The starting design was an 80-residue minibinder that lay with its second and third helices against a class I SAM-dependent methyltransferase from Alphaproteobacteria. No binding measurements inform this account: every structure and every outcome is a computed prediction.

Target sequence: MDKHSPPGADYTVQRRVAGYHDFRMDGMTDLVLRAQGKSVFDIGCNRGMVGFEFACNGATTVHGCDNYEPGILAAREVFADLRKVDSRFEIVDLTGGAPALKVFGARKYDITLCLATYHKLKRIMEPADLSALMQHFGKATKGYFAWRGTSDKPDENEQELYALDVDLGFVGLQRIHTSHISVELGVAAIWCRP

Starting binder sequence: MSVIERIVAAAGAPPSEADRLRAQLAAVLLIEGLDDPSSPEARRLVRRQLRVRYGQLASDEDLDEFVRWYEEEVILPRRQ

In silico complex, binder last:
Amino acid sequence: MDKHSPPGADYTVQRRVAGYHDFRMDGMTDLVLRAQGKSVFDIGCNRGMVGFEFACNGATTVHGCDNYEPGILAAREVFADLRKVDSRFEIVDLTGGAPALKVFGARKYDITLCLATYHKLKRIMEPADLSALMQHFGKATKGYFAWRGTSDKPDENEQELYALDVDLGFVGLQRIHTSHISVELGVAAIWCRP
Amino acid sequence: MSVIERIVAAAGAPPSEADRLRAQLAAVLLIEGLDDPSSPEARRLVRRQLRVRYGQLASDEDLDEFVRWYEEEVILPRRQ
Repeated sequence: MDKHSPPGADYTVQRRVAGYHDFRMDGMTDLVLRAQGKSVFDIGCNRGMVGFEFACNGATTVHGCDNYEPGILAAREVFADLRKVDSRFEIVDLTGGAPALKVFGARKYDITLCLATYHKLKRIMEPADLSALMQHFGKATKGYFAWRGTSDKPDENEQELYALDVDLGFVGLQRIHTSHISVELGVAAIWCRP
Repeated sequence: MSVIERIVAAAGAPPSEADRLRAQLAAVLLIEGLDDPSSPEARRLVRRQLRVRYGQLASDEDLDEFVRWYEEEVILPRRQ
């Protein structure tokens, strides 16, 4: 029975006190509060619980991808009960780049999330391919792009931040917020489309 | 002790997390336009969400407790 609470499940109540997911969602409070009527894409969504938090705050579209099939199946089960939310969760190997995302169409989203996922892609993708992938997601972002780096090496989190500045900047996004969550949880940042 | 409080305690989370989980369940009902938390449809939805998210089989008593909380904390304050 002692399954972890999903990331989004802990976010909204314990902002002042460290909890499973409250701490990891620090710096994301403004985006969650802006969720009303918005569309969200969650890169590396696992069980979909961050997107669920956005839906609870009024998001009307929650899409996501992950290569972890059990996570995607769980996300579909959770969102099946939310019939008024346009939900879609797909098993995708992102090392295939933008072509692997064709199942989602040429759609754009108000909010794109890349939380605790970029460093995993960096380990297995050539830099040019990862750059092109991030530019693809940046092009599909109408409002805000959010990232959280989770490396325990501060240099790696800074390298990821700078790499994303370049790639998201190339497609018109501008970094507006950076949050240092803790030594253990790393750095979070938000870019916006002016 | 409610099923929600048992879930929170079993996860080692502070008791204040129980109100968060209740608020999320309330949000699910509002999203789906279920105005009556005691309706069979609302009860089925809440029961399913507890099962799929936490593996918990909520009793009728557990759901009654959630309905009382919803009436006191969601419906009553909105009428003011």

On binder helix 2, Q24, A27 and V28 covered a largely nonpolar patch made of target F52, C56 and L82, with Q24 also hydrogen bonding to target E53. Binder E32 reached the target loop at R83 and K84. On helix 3, binder E41 paired with target R83, while L45, R48 and Q49 gathered around target D81. Binder V52 and R53 both rested on target V78. Each candidate was made from the best design so far, the incumbent, and compared with it.

The first candidate combined Q to A at position 24 with V to F at position 28 and was predicted to weaken binding. Alanine could not supply the glutamine's hydrogen bond to target E53, and phenylalanine put a large ring where valine had fitted against target F52 and L82. No reliable pose emerged, and either edit could have been responsible.

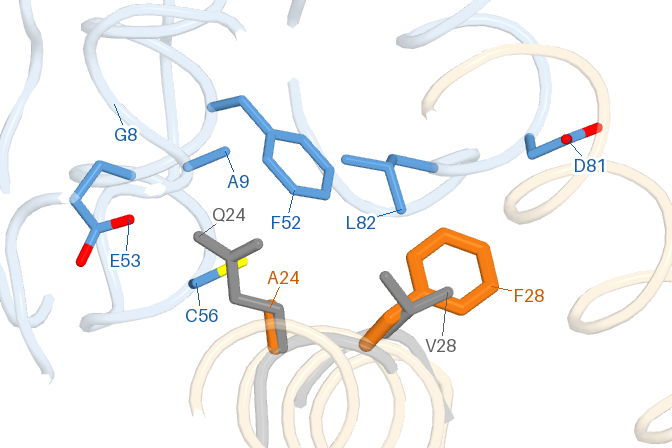
The edits at positions 24 and 28, overlaid on the earlier pose near target F52, E53, C56 and L82, with old side chains gray, new ones orange and target residues blue. Throughout, dashed lines are the polar contacts of just the one model drawn; the text follows the consensus of the predictions, so the two can differ.

R to G at position 48 was predicted to impair binding. The arginine had formed a salt bridge with target D81 and a hydrogen bond to the backbone of target E77. Glycine offers neither and tends to loosen a helix, which may explain why the binder could not be placed with confidence.

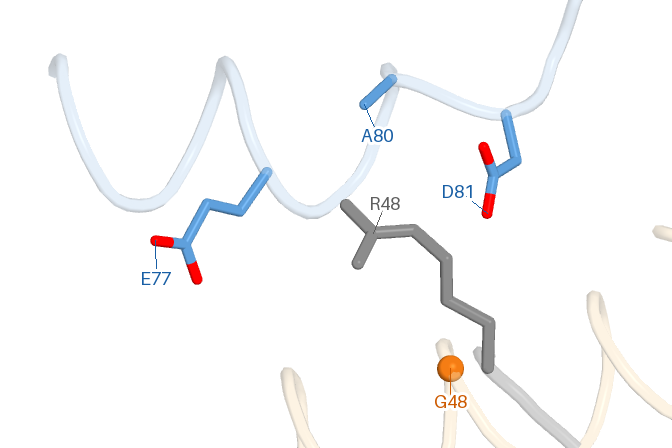
R to G at position 48, with target E77, A80 and D81.

With E to D at position 41, predicted binding was improved. The shorter acid gave up the salt bridge to target R83 and made no lasting contact of its own. The pose shifted, and binder E32 came to rest against target D81. These contacts do not readily explain the gain, but the candidate became the incumbent.

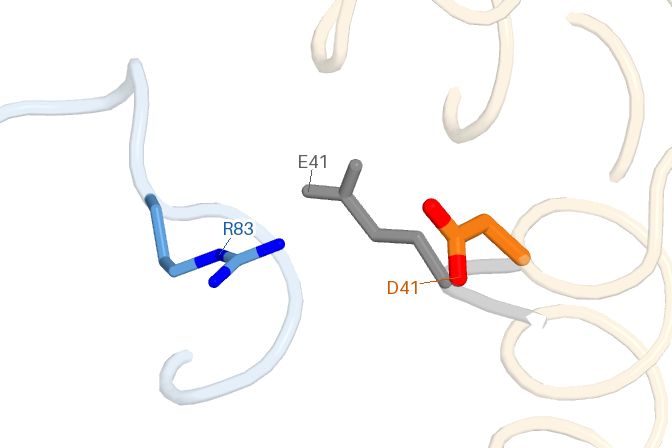
E to D at position 41, with target R83.

The candidate with I to V at position 31 was expected to be a weaker binder. Isoleucine had only grazed target A55, C56, L82, K84 and V85. Valine, one carbon smaller, lost the light touch on L82 as the pose moved, perhaps leaving that edge less well filled.

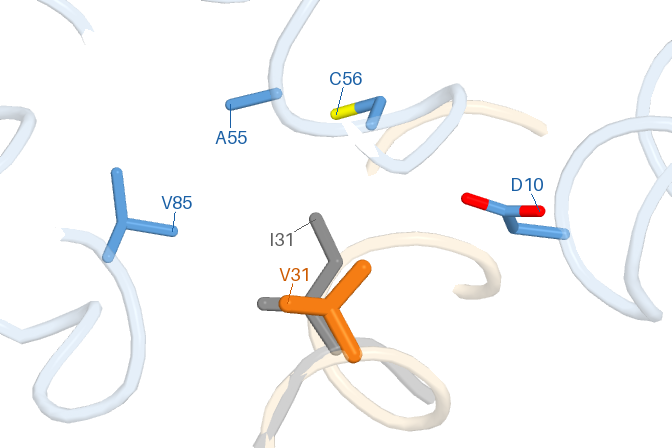
I to V at position 31 near target A55, C56 and V85, with the old binder overlaid on the new pose.

Predicted binding was essentially unchanged by E to A at position 71. Neither side chain at this helix 4 position held a contact with the target. The pose shifted, but the incumbent stayed.

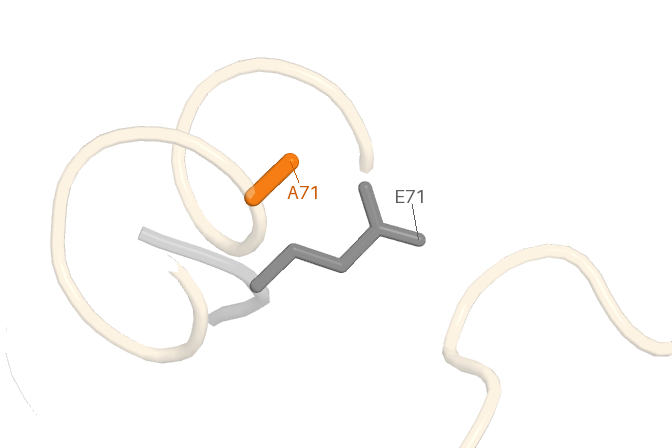
E to A at position 71, with no target residue near enough to draw.

V to Y at position 28 was predicted to weaken binding greatly. Valine had sat against target F52 and L82, and tyrosine left no dependable pose. As with the earlier phenylalanine, the likely difficulty was an aromatic ring in a space suited to a small side chain.

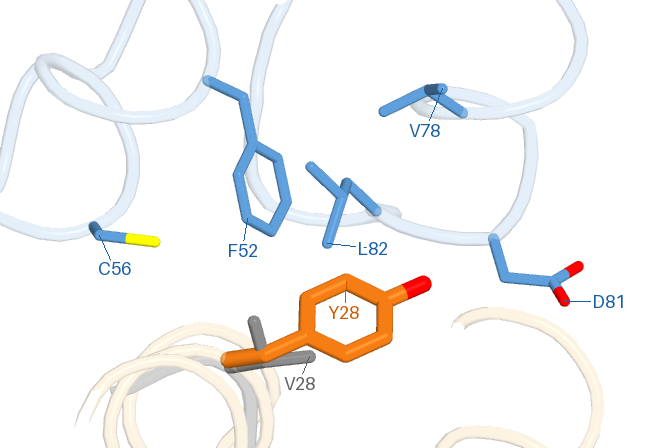
V to Y at position 28, with target F52, C56 and L82.

The next candidate carried L to R at position 30, I to V at position 31 and E to A at position 71, and was expected to be a much stronger binder. R30 brushed target C56, where leucine had made no stable contact. V31 lightly touched target A55, C56, G58 and K84, and A71 remained out of contact. In the shifted pose, binder D41 formed a salt bridge with target R83, binder R44 formed one with target D81, and binder E32 traded packing on target D81 for K84. Binder R48 and Q49 lost hydrogen bonds to target E77 and D81, respectively.

Since the edits at 31 and 71 had not helped singly, the arginine may have mattered, but it was never tried alone and the gain could have required the combination. All three edits entered the incumbent.

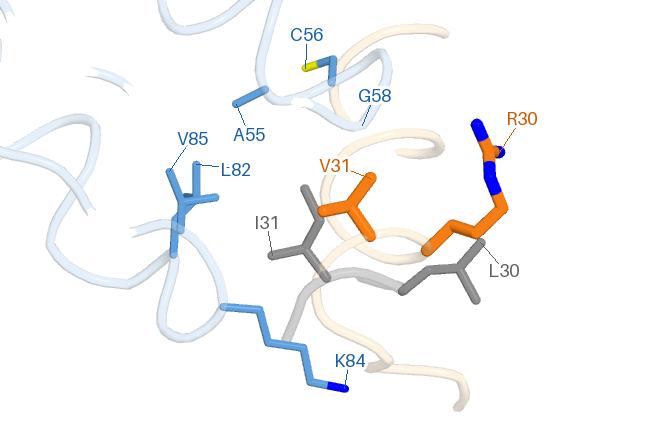
L to R at position 30 and I to V at position 31, with target A55, C56, G58 and K84.

Predicted binding was sharply reduced by E to L at position 32 together with R to Q at position 48. The glutamate had hydrogen bonded to the backbone of target R83 and K84, which a leucine side chain cannot do. Glutamine lacked the charge for the arginine's salt bridge to target D81. No trustworthy pose was found, and the two losses could not be separated.

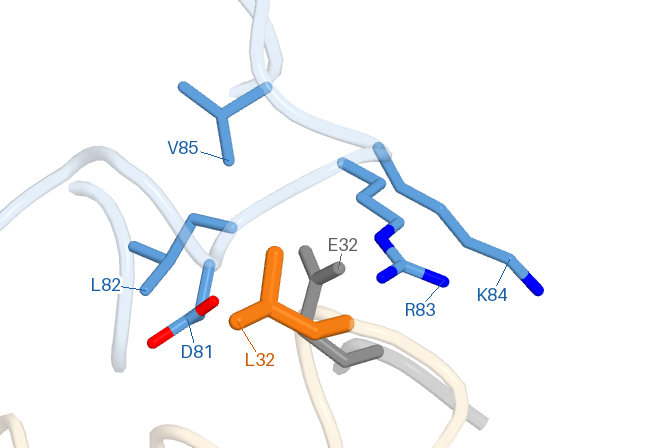
E to L at position 32, overlaid on the earlier pose beside the target loop from D81 to V85.

S to V at position 16, paired with E to Q at position 32, was predicted to strengthen binding. V16 just reached target Y20, whereas serine had held no contact. Q32 kept the backbone hydrogen bonds to target R83 and K84 and still packed against L82 and K84, so those bonds evidently needed no negative charge. Binder L45 gained packing on target L82, and binder R53 on target V78. Neither edit was isolated, and both were carried into the incumbent.

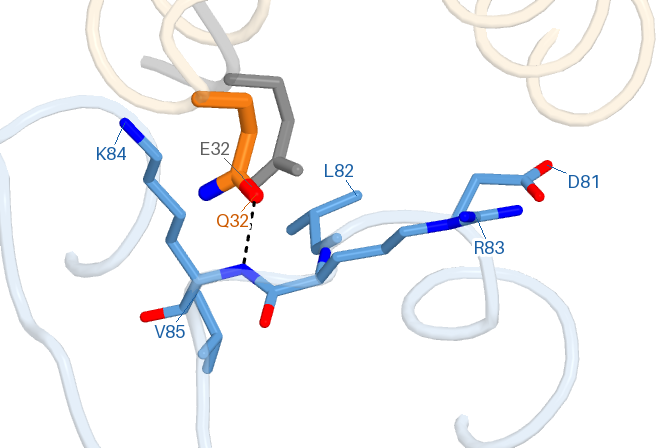
E to Q at position 32, with target L82, R83 and K84.

A to P at position 11 was predicted to impair binding severely. Neither residue had a steady contact with the target. Elsewhere, binder V28 lost its packing on target L82, and binder R48 exchanged contact with target A80 for new contacts with E77. Proline may have disturbed helix 1 and, through it, the binding face.

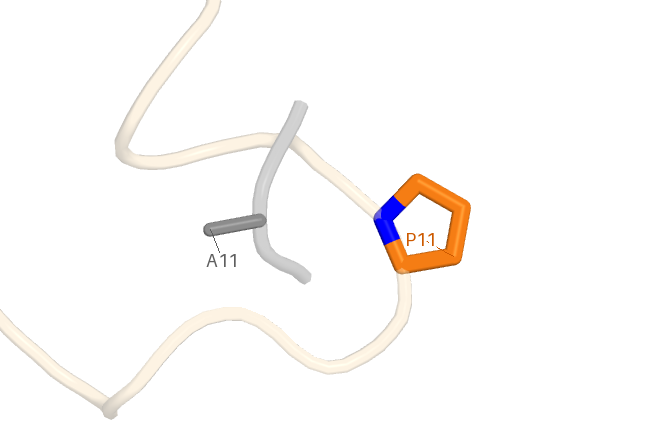
A to P at position 11, with the old binder overlaid on the new pose and no target residue within drawing range.

Q to A at position 24, this time alone, gave a candidate expected to be a far weaker binder. Alanine was too short to replace the packing on target F52 and C56 or the hydrogen bond to target E53, and the pose became uncertain. This glutamine appeared to be an anchor.

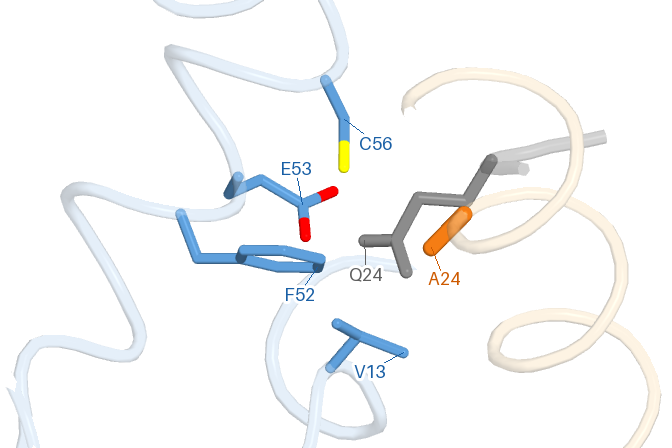
Q to A at position 24, with target F52, E53 and C56.

With V to L at position 52, predicted binding was greatly reduced. Valine had packed on target E77, its backbone hydrogen bonding to target R47. Leucine added contact with target V78 but lost that bond. The pose shifted, separating binder V31 from target C56 and costing binder R48 its salt bridge to target E77 and its packing on A80. The extra bulk probably pushed the binder out of position.

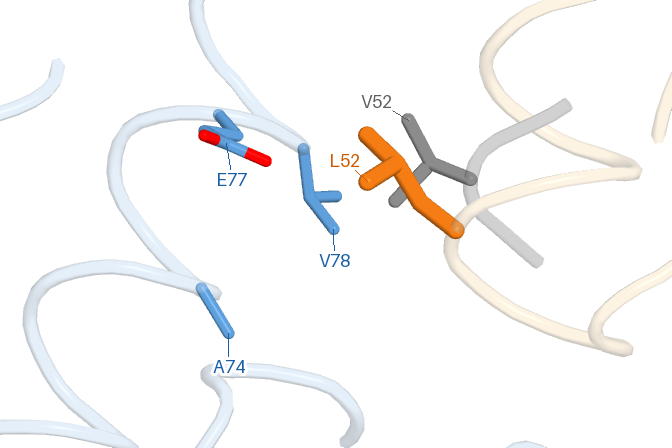
V to L at position 52, with target A74, E77 and V78.

Together, Q to N at position 24, V to L at position 28 and R to H at position 51 were predicted to weaken binding considerably. Asparagine shortened the reach toward target E53, leucine enlarged the residue against target F52, C56 and L82, and mostly neutral histidine replaced a salt-bridge partner of target E77. With no credible pose, the blame could not be apportioned.

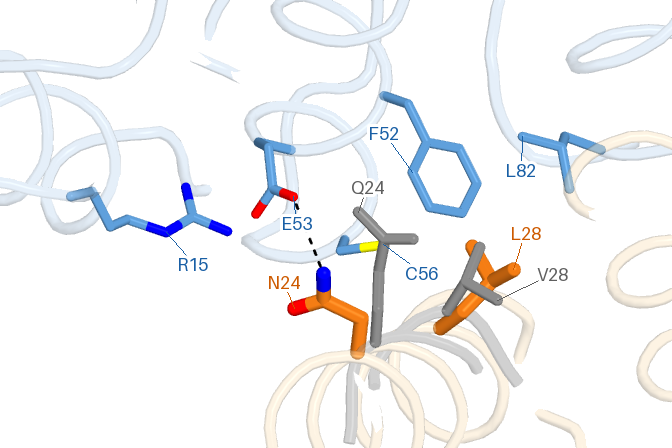
Q to N at position 24 and V to L at position 28, with target F52, E53, C56 and L82.

P to E at position 14 left predicted binding about the same. This loop proline had only skimmed target G19, and glutamate made no persistent contact. The pose moved and binder R53 lost its packing on target V78, with little apparent cost. The incumbent was retained.

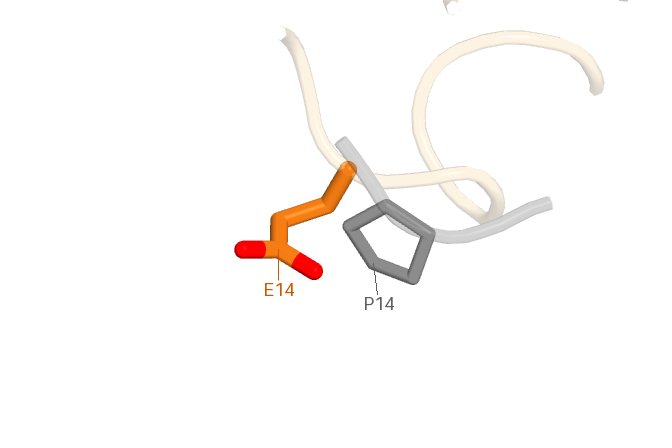
P to E at position 14, with the old binder overlaid on the new pose and no target residue close enough to show.

R to Q at position 48 with R to K at position 51 was predicted to impair binding heavily. R48 had formed salt bridges with target E77 and D81, and R51 with E77. Glutamine removed one charge, while lysine kept the other but lacked arginine's broad hydrogen-bonding group. The binder found no convincing pose, consistent with the earlier losses at position 48, although the lysine may also have contributed.

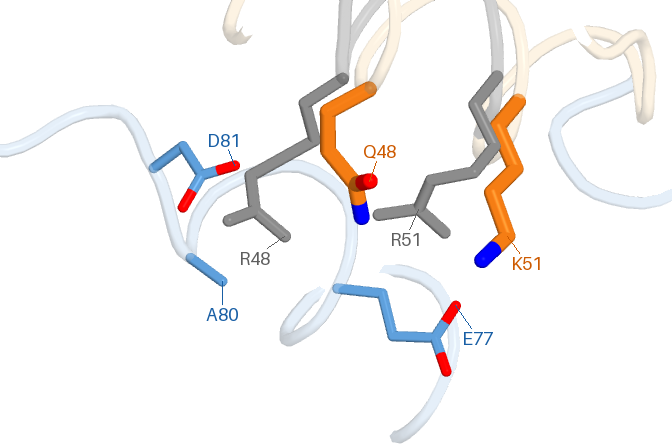
R to Q at position 48 and R to K at position 51, with target E77, A80 and D81.

The best design overall therefore carried V16, R30, V31, Q32, D41 and A71. It had a confidently modelled interface and was expected to be a much stronger binder than the start.

Final binder sequence: MSVIERIVAAAGAPPVEADRLRAQLAAVLRVQGLDDPSSPDARRLVRRQLRVRYGQLASDEDLDEFVRWYAEEVILPRRQ

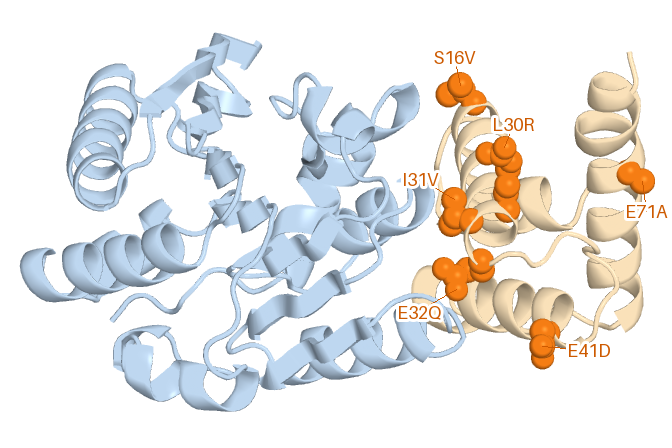
The final complex, with the target pale blue, the binder pale orange and side chains that differ from the start as orange spheres.

For this target, the predictions favor a binder that covers the F52, C56 and L82 patch with compact side chains, valine at binder position 28 in particular, and reaches target E53 with glutamine at 24. They favor a polar side chain at 32, glutamine in the best design, to hydrogen bond with the backbone of target R83 and K84. Opposite the target's acidic E77 and D81, they favor arginine at 48 and, less certainly, at 51, with L45, Q49 and R53 supplying the surrounding packing and a small valine at 52. They disfavor larger residues at 28 or 52, a shorter one at 24, loss of the charge at 48, and proline at 11 in helix 1.